The target is the Coat F domain from Eubacteriales.

Target sequence: MSDMLSYEAVQLKKLLAEEKDIRNRYISAAEEISDPQLKEKLQKCAAVHGSHISVINGLTGEKND

Starting minibinder sequence: NIDWSGAGTPAGRRDIMRQIKAKIASAIVMIKSMLKMVDKAIADLKEMLKDPGLSKGIRKEFEDDLALRKKIKALLEYELHKLEN

This is the structural model for those sequences.
């Protein structure tokens, strides 16, 4: 049965979509924040999610398409 | 990507197996690296959530992020055990 690979791909794609959504939310929140320390923390959180997205893409092979 | 062009010969099949083993090793390295990043992110979020001065909006952002980190950690740990065992 090959459904495990399909199931894993579906779960990773769902999590990848959530990663992109949270990254966008951090970017938007950082634009609205005046406190420079909090703004920088939100920007760093967005960068961390960018790194996670890159790793997930590598695991699914989408970057090799 | 696996190059399957040699699948018709014993030498080609050995090369395909080499490529598969390299992909598995690369995936293990990437998963371990991401698990370290995810563990640090979880620790940082828990620390930031201790601040009672956070607005409700920012607190929700950190809480949503923390929940996603935990889901990703569980999936990656499952995948790592599959690849190593």
């Amino acid at each position: 049965m090959s459904d495990m690979l399909s199931y894993e791909a579906v779960q990773l794609k769902k999590l990848l979509a959530e990663e992109k959504d949270i990254r966008n939310r951090y970017i938007s929140a950082a634009e609205e924040i005046s406190d420079p320390q909090l703004k920088e923390k939100l920007q760093k959180c967005a960068a961390v999610h960018g790194s996670h997205i890159s790793v997930i893409n590598g695991l699914t092979g989408e970057k090799n398409d | 990507n696996i190059d399957w062009s040699g699948a018709g010969t014993p030498a080609g099949r050995r090369d395909i197996m080499r490529q598969i083993k390299a992909k598995i090793a690369s995936a293990i390295v990437m998963i371990k690296s991401m698990l370290k990043m995810v563990d640090k992110a979880i620790a940082d979020l828990k620390e930031m959530l201790k601040d009672p001065g956070l607005s409700k909006g920012i607190r929700k952002e950190f809480e949503d992020d923390l929940a996603l980190r935990k889901k990703i950690k569980a999936l990656l740990e499952y995948e790592l055990h599959k690849l190593e065992n």

All structures and effects on binding described here are computed by a model rather than measured.

The first candidate carries E61→Y + D64→R on the binder's second helix, and it is predicted to bind more weakly than the starting design. Both original carboxylates lie against the target's R25 and form salt bridges with it. The substitutions remove both negative charges and put a positive one near that arginine, a plausible cause of the decline. The model cannot place this candidate reliably, so its contacts are unknown, and the effects of the two changes cannot be separated here. The starting sequence remains the working design.

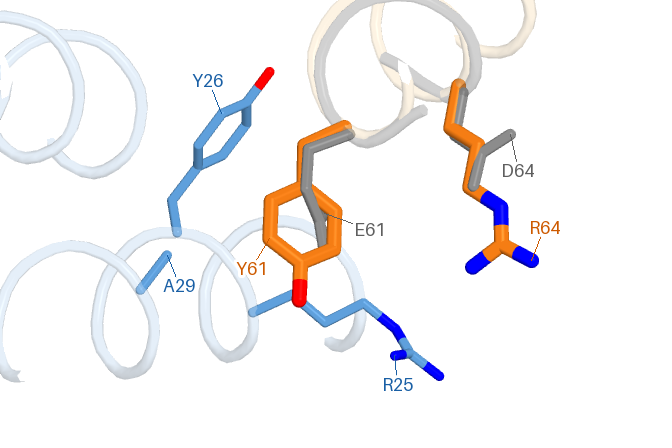
E61→Y + D64→R beside the target's R25, Y26 and A29, with old side chains in gray, new ones in orange and target residues in blue. Here and below, any dashes link polar atoms that lie close in one sampled model; the text goes by what most predictions agree on, which may be fewer bonds.

With Y78→V, predicted affinity is essentially unchanged. The binder's Y78, near the end of the second helix, rests against the target's E8, whereas the shorter valine makes no consistent contact. That contact seems to contribute little in this setting, and the working design keeps its tyrosine.

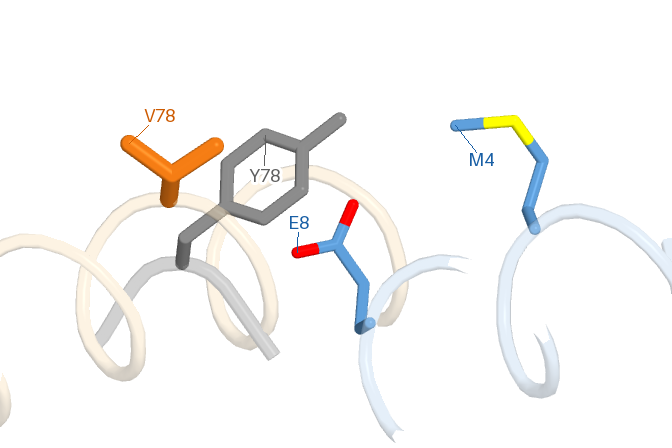
Y78→V near the target's M4 and E8.

The modelled interaction gets weaker with the single substitution E61→K. A glutamate that pairs with the target's R25 gives way to a lysine, which would be expected to repel it, and the binder's K60 already holds a positive charge close by. No dependable structure emerges for the candidate, so this explanation is an inference from the original contacts. The substitution is dropped.

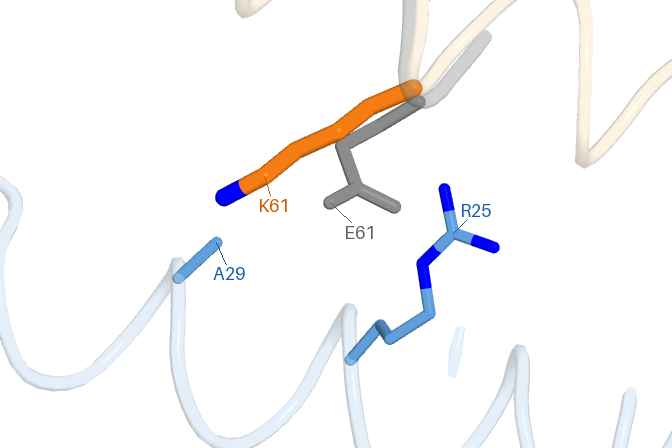
E61→K laid onto the pose of the working design, with the target's R25 and A29.

Next comes L68→Y + Y78→F, which is less likely to bind, by the model. The binder's L68 sits among the target's L15, E18, E19 and I22, where a leucine can meet both the hydrophobic side chains and the carbon stems of the glutamates. A tyrosine may be too bulky for that space, while phenylalanine at position 78 keeps the ring that lay against the target's E8 and loses only the hydroxyl. The earlier tolerance of valine at 78 casts more suspicion on position 68, but the changes are tested together and the candidate's binding geometry is uncertain. Neither is kept.

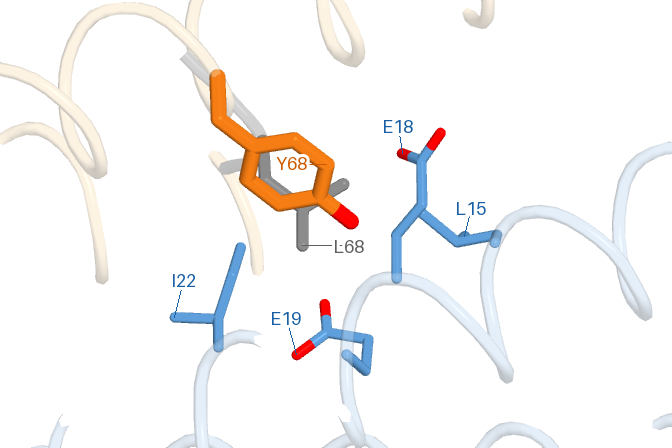
L68→Y among the target's L15, E18, E19 and I22.

For I72→A + E79→I, predicted affinity increases greatly. In the binder, I72 touches the target's L15 and E19, and the smaller alanine retains only L15. The binder's E79 lies against the target's E8, bringing two negative charges together; isoleucine keeps that contact without the charge and also reaches the target's L12. Relief of repulsion and added hydrophobic packing offer a reasonable explanation, although the smaller residue at 72 may also let the helix settle differently, and neither substitution is tested alone.

Other binder residues adjust as well. Y78 gains contact with the target's Y7 and a hydrogen bond to its E8, R69 comes to rest against the target's H49, and K71 leaves the target's L15. This candidate becomes the working design.

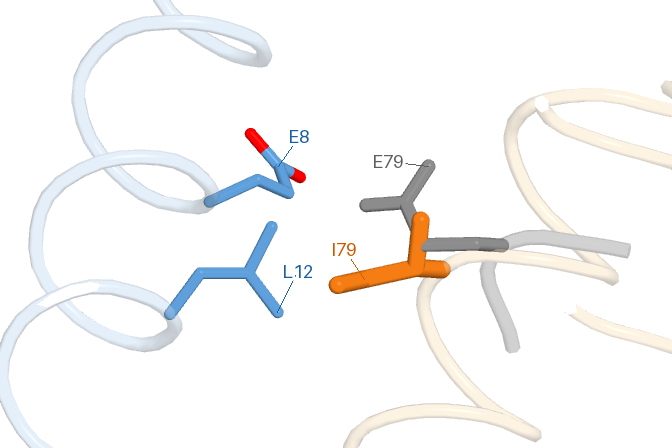
E79→I beside the target's E8 and L12.

On the binder's first helix, M37→H leaves the modelled interaction about as strong as before. Methionine lies against the target's H52, which the histidine only grazes, and the binder's M30 loses contact with the target's V55. These small losses of packing appear to be tolerated, but the substitution offers no advantage and M37 stays.

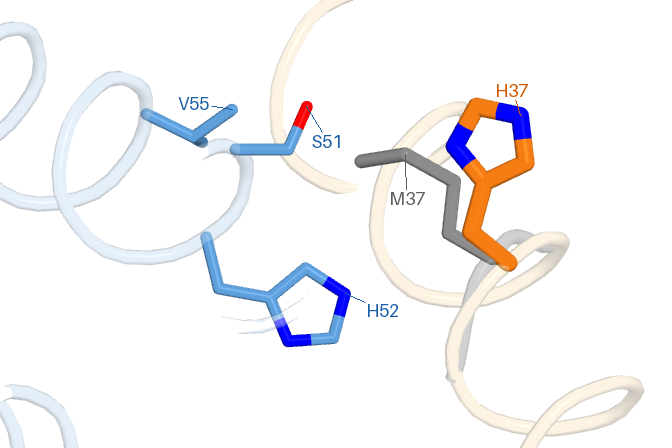
M37→H near the target's S51, H52 and V55.

The charge reversal E47→K, also on the first helix, makes no appreciable difference to predicted affinity. Neither side chain maintains contact with the target. The contrast with the same reversal at position 61 suggests that charge matters mainly where it faces a charged partner. The working design retains E47.

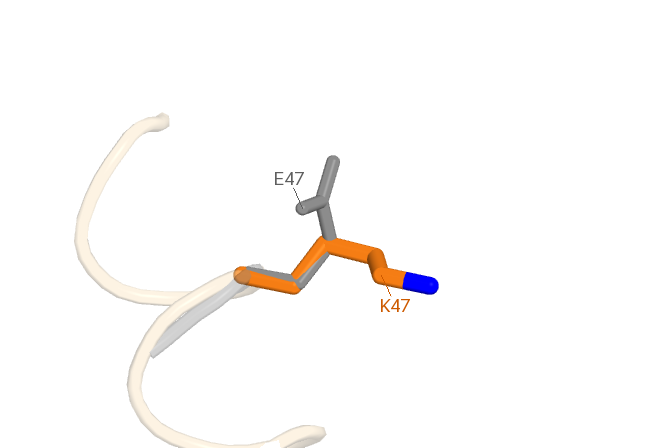
E47→K, with no target residue close enough to be drawn.

The candidate with D65→V is predicted to bind far more weakly. In the middle of the binder's second helix, D65 fits against the target's I22, Y26 and H49 and forms hydrogen bonds with the last two. Valine has no side-chain atoms that can make those bonds, and it contacts the target's R25 and Y26 as the whole binder shifts position.

In the shifted complex, the binder's D44 forms a salt bridge with the target's K41, and its M48 meets the target's L38. Meanwhile the binder's M30 leaves the target's G58, and its I58 leaves the target's L38 and L42. The new contacts evidently do not compensate, which suggests that the aspartate's hydrogen bonds help to hold the binder in register. D65 is retained.

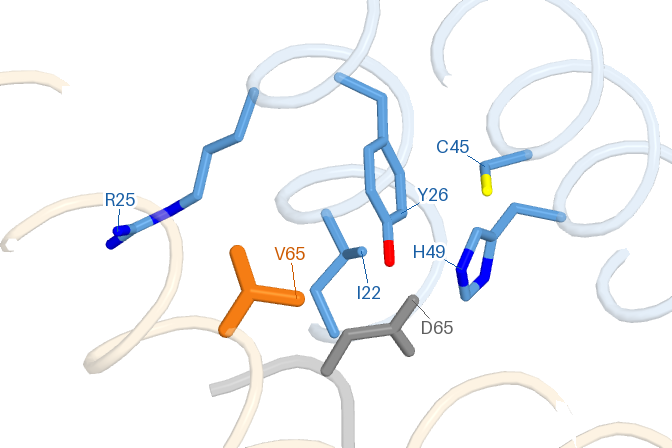
D65→V with the target's I22, R25, Y26, C45 and H49.

With E61→F, the modelled interaction gets stronger. Where the glutamate engages only the target's R25, the phenyl ring lies across I22, R25 and Y26. An aromatic face suits such a patch, since it can meet an aliphatic side chain, another ring and an arginine at once. The binder also gains contacts from V38 to the target's H52 and from M48 to the target's K41, while its I58 loses the target's L42.

Both salt bridges to R25 disappear, because the binder's D64 disengages too. A negative charge at 61 is therefore dispensable, and broader packing probably more than replaces it. The earlier tyrosine at this position came with D64→R, so that result says little about an aromatic ring alone. F61 joins the working design.

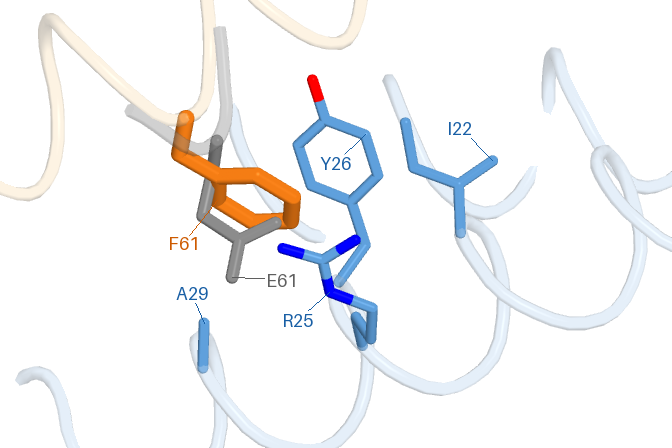
E61→F beside the target's I22, R25, Y26 and A29.

Predicted affinity holds roughly steady with L68→I. In the working design the leucine now touches the target's E18 and I22; its isomer keeps only I22, and the binder's M30 loses the target's V55. The site seems to accept different branching in an aliphatic side chain of the same size. Leucine stays in place.

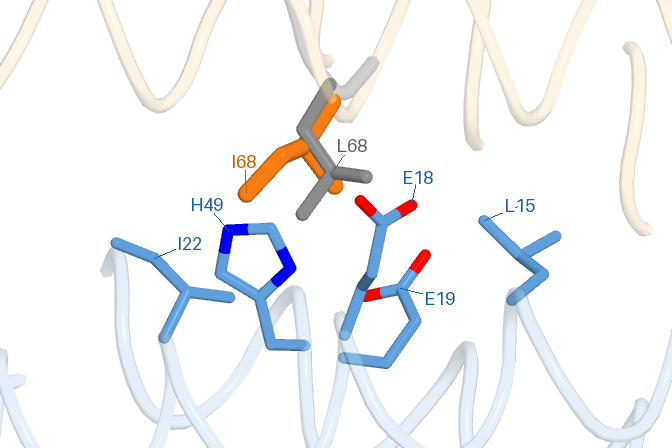
L68→I among the target's L15, E18, E19, I22 and H49.

M34→L gives a candidate that is about as likely to bind as the working design, by the model. From the first helix, leucine covers the same target residues as methionine: H52, V55 and I56. Nearby, the binder's M37 takes over from its V38 in touching H52. Either hydrophobic side chain appears adequate for this largely nonpolar patch, and the substitution is not carried forward.

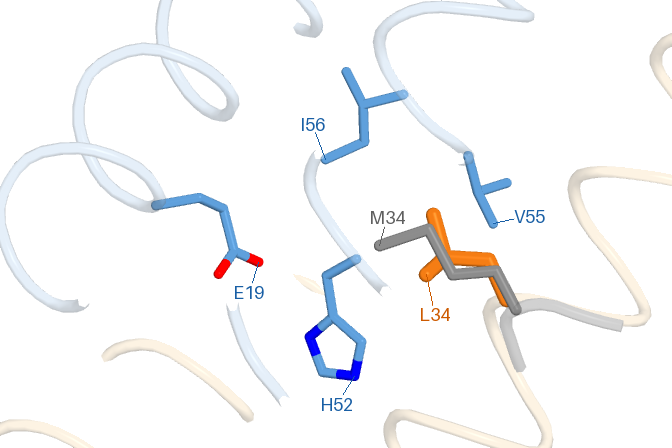
M34→L with the target's E19, H52, V55 and I56.

The pair A27→G + M34→F also has little net effect on the modelled interaction. Glycine gives up the alanine's marginal contact with the target's L59, and phenylalanine occupies the same H52, V55 and I56 patch as methionine. The binder's M37 picks up the target's H52 and V55 as its V38 and M30, respectively, release them. Position 34 thus seems tolerant of varied hydrophobic shapes, although opposing effects of the two substitutions cannot be excluded. The working design is unchanged.

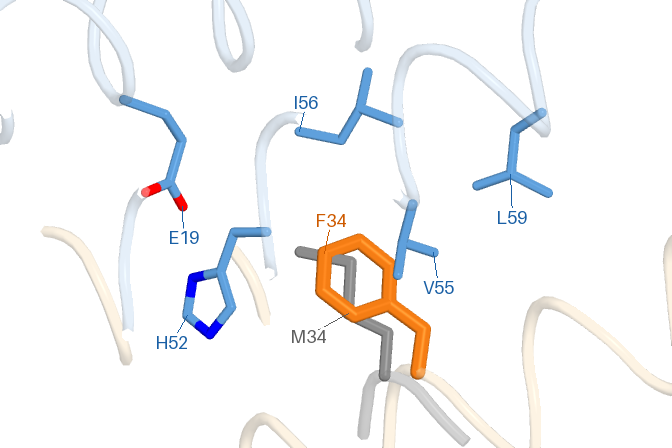
M34→F with the target's E19, H52, V55, I56 and L59.

After R69→P, predicted affinity stays about the same. In the starting design this binder arginine forms a salt bridge with the target's E19 and hydrogen bonds with its H49 and H52, but in the working design it only brushes the target's Y26, C45, V48 and H49. Proline makes no lasting contact, so there may be little to lose. The binder's L68 gains the target's L15 and E19, its D65 packs less closely with the target's H49, and its M37 again replaces V38 at the target's H52. Proline usually destabilizes a helix, and the contacts do not explain why no such cost appears. It is not adopted.

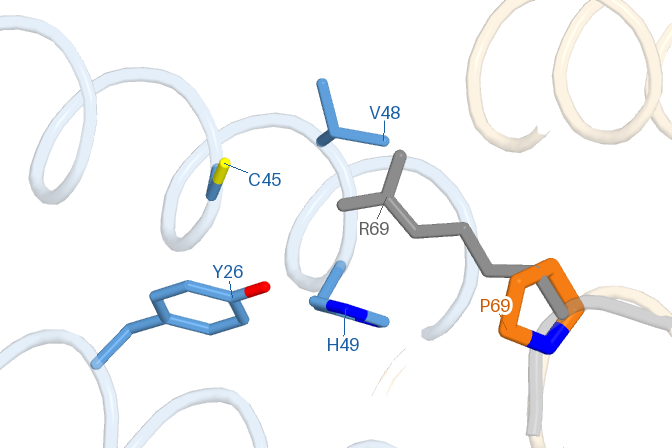
R69→P near the target's Y26, C45, V48 and H49.

Predicted affinity decreases sharply with D65→L. Leucine still lies against the target's I22 and Y26, but it loses contact with H49 and both of the aspartate's hydrogen bonds. Among other adjustments, the binder's F61 leaves the target's I22 and its I58 leaves the target's L38, and a restored salt bridge from its R69 to the target's E19 does not make up the difference. Two hydrophobic residues of different size have now fared very poorly at 65, pointing to the missing polar bonds as the common cause. The aspartate remains.

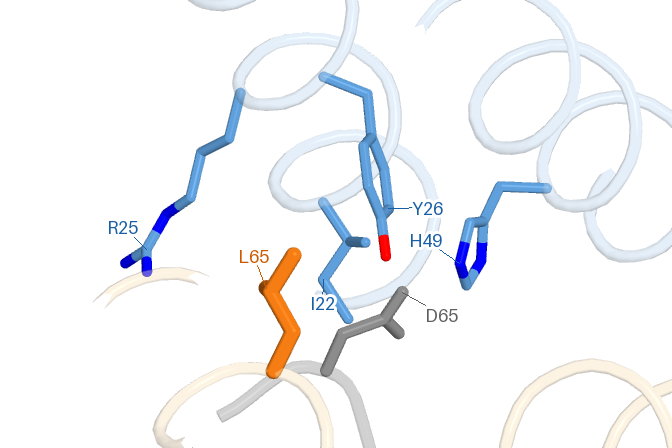
D65→L beside the target's I22, R25, Y26 and H49.

The R69→N candidate is predicted to bind more tightly. Asparagine makes only glancing contact with the target's H49 and H52, in place of the arginine's equally light contacts. The binder's L68 gains the target's E19, and its M37 replaces V38 against the target's H52, but both changes also accompany proline, so the contacts do not readily explain the gain. A short, neutral, polar side chain may suit the space beside the two histidines better than a long charged one, without constraining the backbone as proline does. N69 enters the working design.

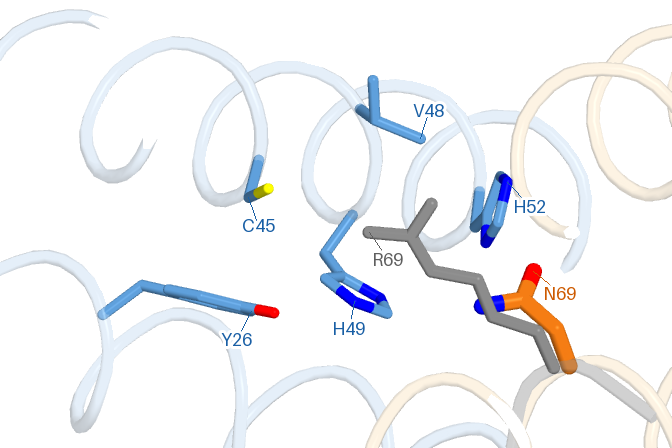
R69→N near the target's Y26, C45, V48, H49 and H52.

When L68→W is introduced, the modelled interaction gets weaker. Tryptophan keeps the leucine's contacts with the target's E18, E19 and I22, adds L15 and H49, and forms a hydrogen bond to E18. However, the binder's F61 and D65 both lose the target's I22, and its M30 loses the target's V55. The large ring probably makes its own contacts at the expense of its neighbours' fit. A size limit would also agree with the tolerated isoleucine and with the decline in the candidate containing Y68. Leucine is kept.

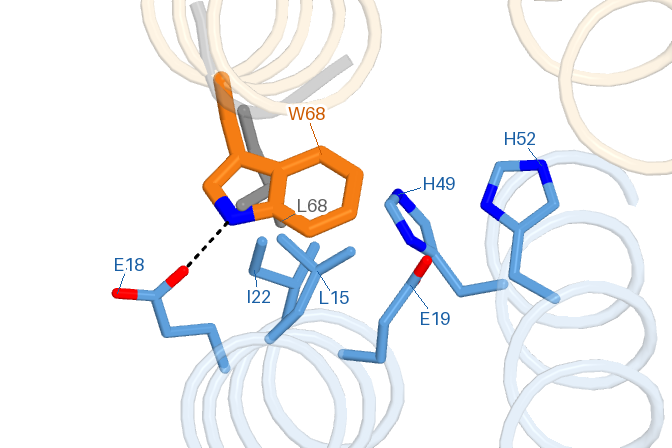
L68→W among the target's L15, E18, E19, I22, H49 and H52.

A27→E produces no clear change in predicted affinity. The longer side chain rests on the target's L59, which alanine scarcely reaches, but it also brings a negative charge near the target's D3. The two effects may cancel, or both may be small at this edge of the interface. Alanine is retained.

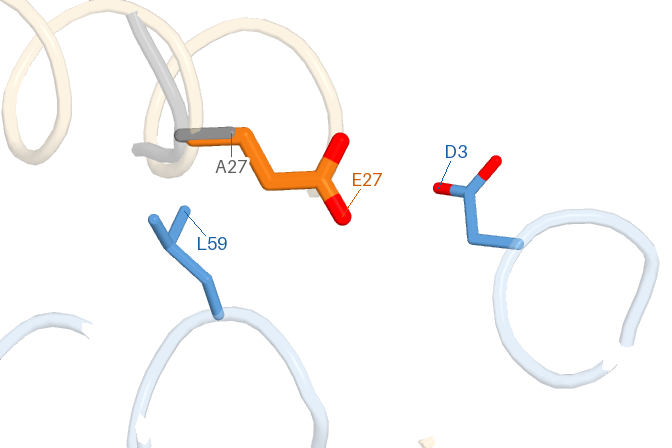
A27→E beside the target's D3 and L59.

The best design of the series carries E61→F + R69→N + I72→A + E79→I. It is predicted to bind far more tightly than the starting design, and its interface is modelled with confidence.

Final sequence: NIDWSGAGTPAGRRDIMRQIKAKIASAIVMIKSMLKMVDKAIADLKEMLKDPGLSKGIRKFFEDDLALNKKAKALLEYILHKLEN

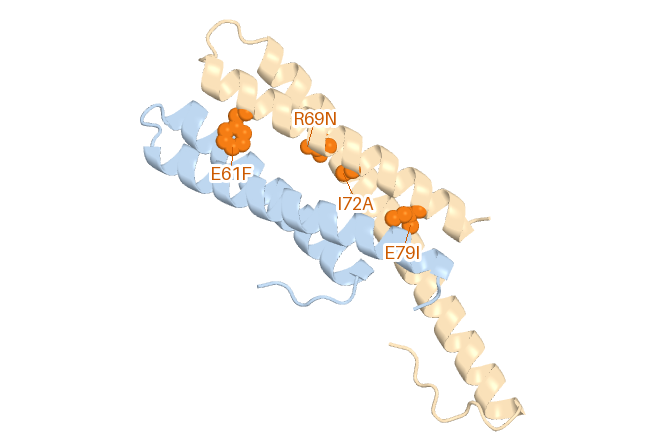
The whole final complex, with the target in pale blue, the binder in pale orange and the side chains that differ from the start as orange spheres.

For this target, the predictions favor a polar anchor surrounded by hydrophobic packing. The anchor is the binder's D65, whose short carboxylate forms hydrogen bonds with the target's Y26 and H49. Beside it, phenylalanine is favored at binder position 61, covering the target's I22, R25, Y26 and A29, while the unvaried F62 meets the target's Y26 and L42. Binder position 68 suits a medium aliphatic residue, leucine or isoleucine, and at 69 asparagine is preferred to arginine. Farther along the helix, alanine at 72 and isoleucine at 79 are favored as a pair, joining the binder's L75 and Y78 against the target's helix from Y7 to L15. On the binder's first helix, M30, I31, M34 and M37 cover the target's surface from S51 to L59, and position 34 appears to accept several hydrophobic shapes.

The predictions argue most strongly against replacing D65 with a hydrophobic residue. They also disfavor lysine at 61 near the target's R25, a bulky aromatic ring at 68 and, probably, an acidic residue at 79 facing the target's E8. Added contacts appear worthwhile when they leave the fit around the binder's F61 and D65 intact.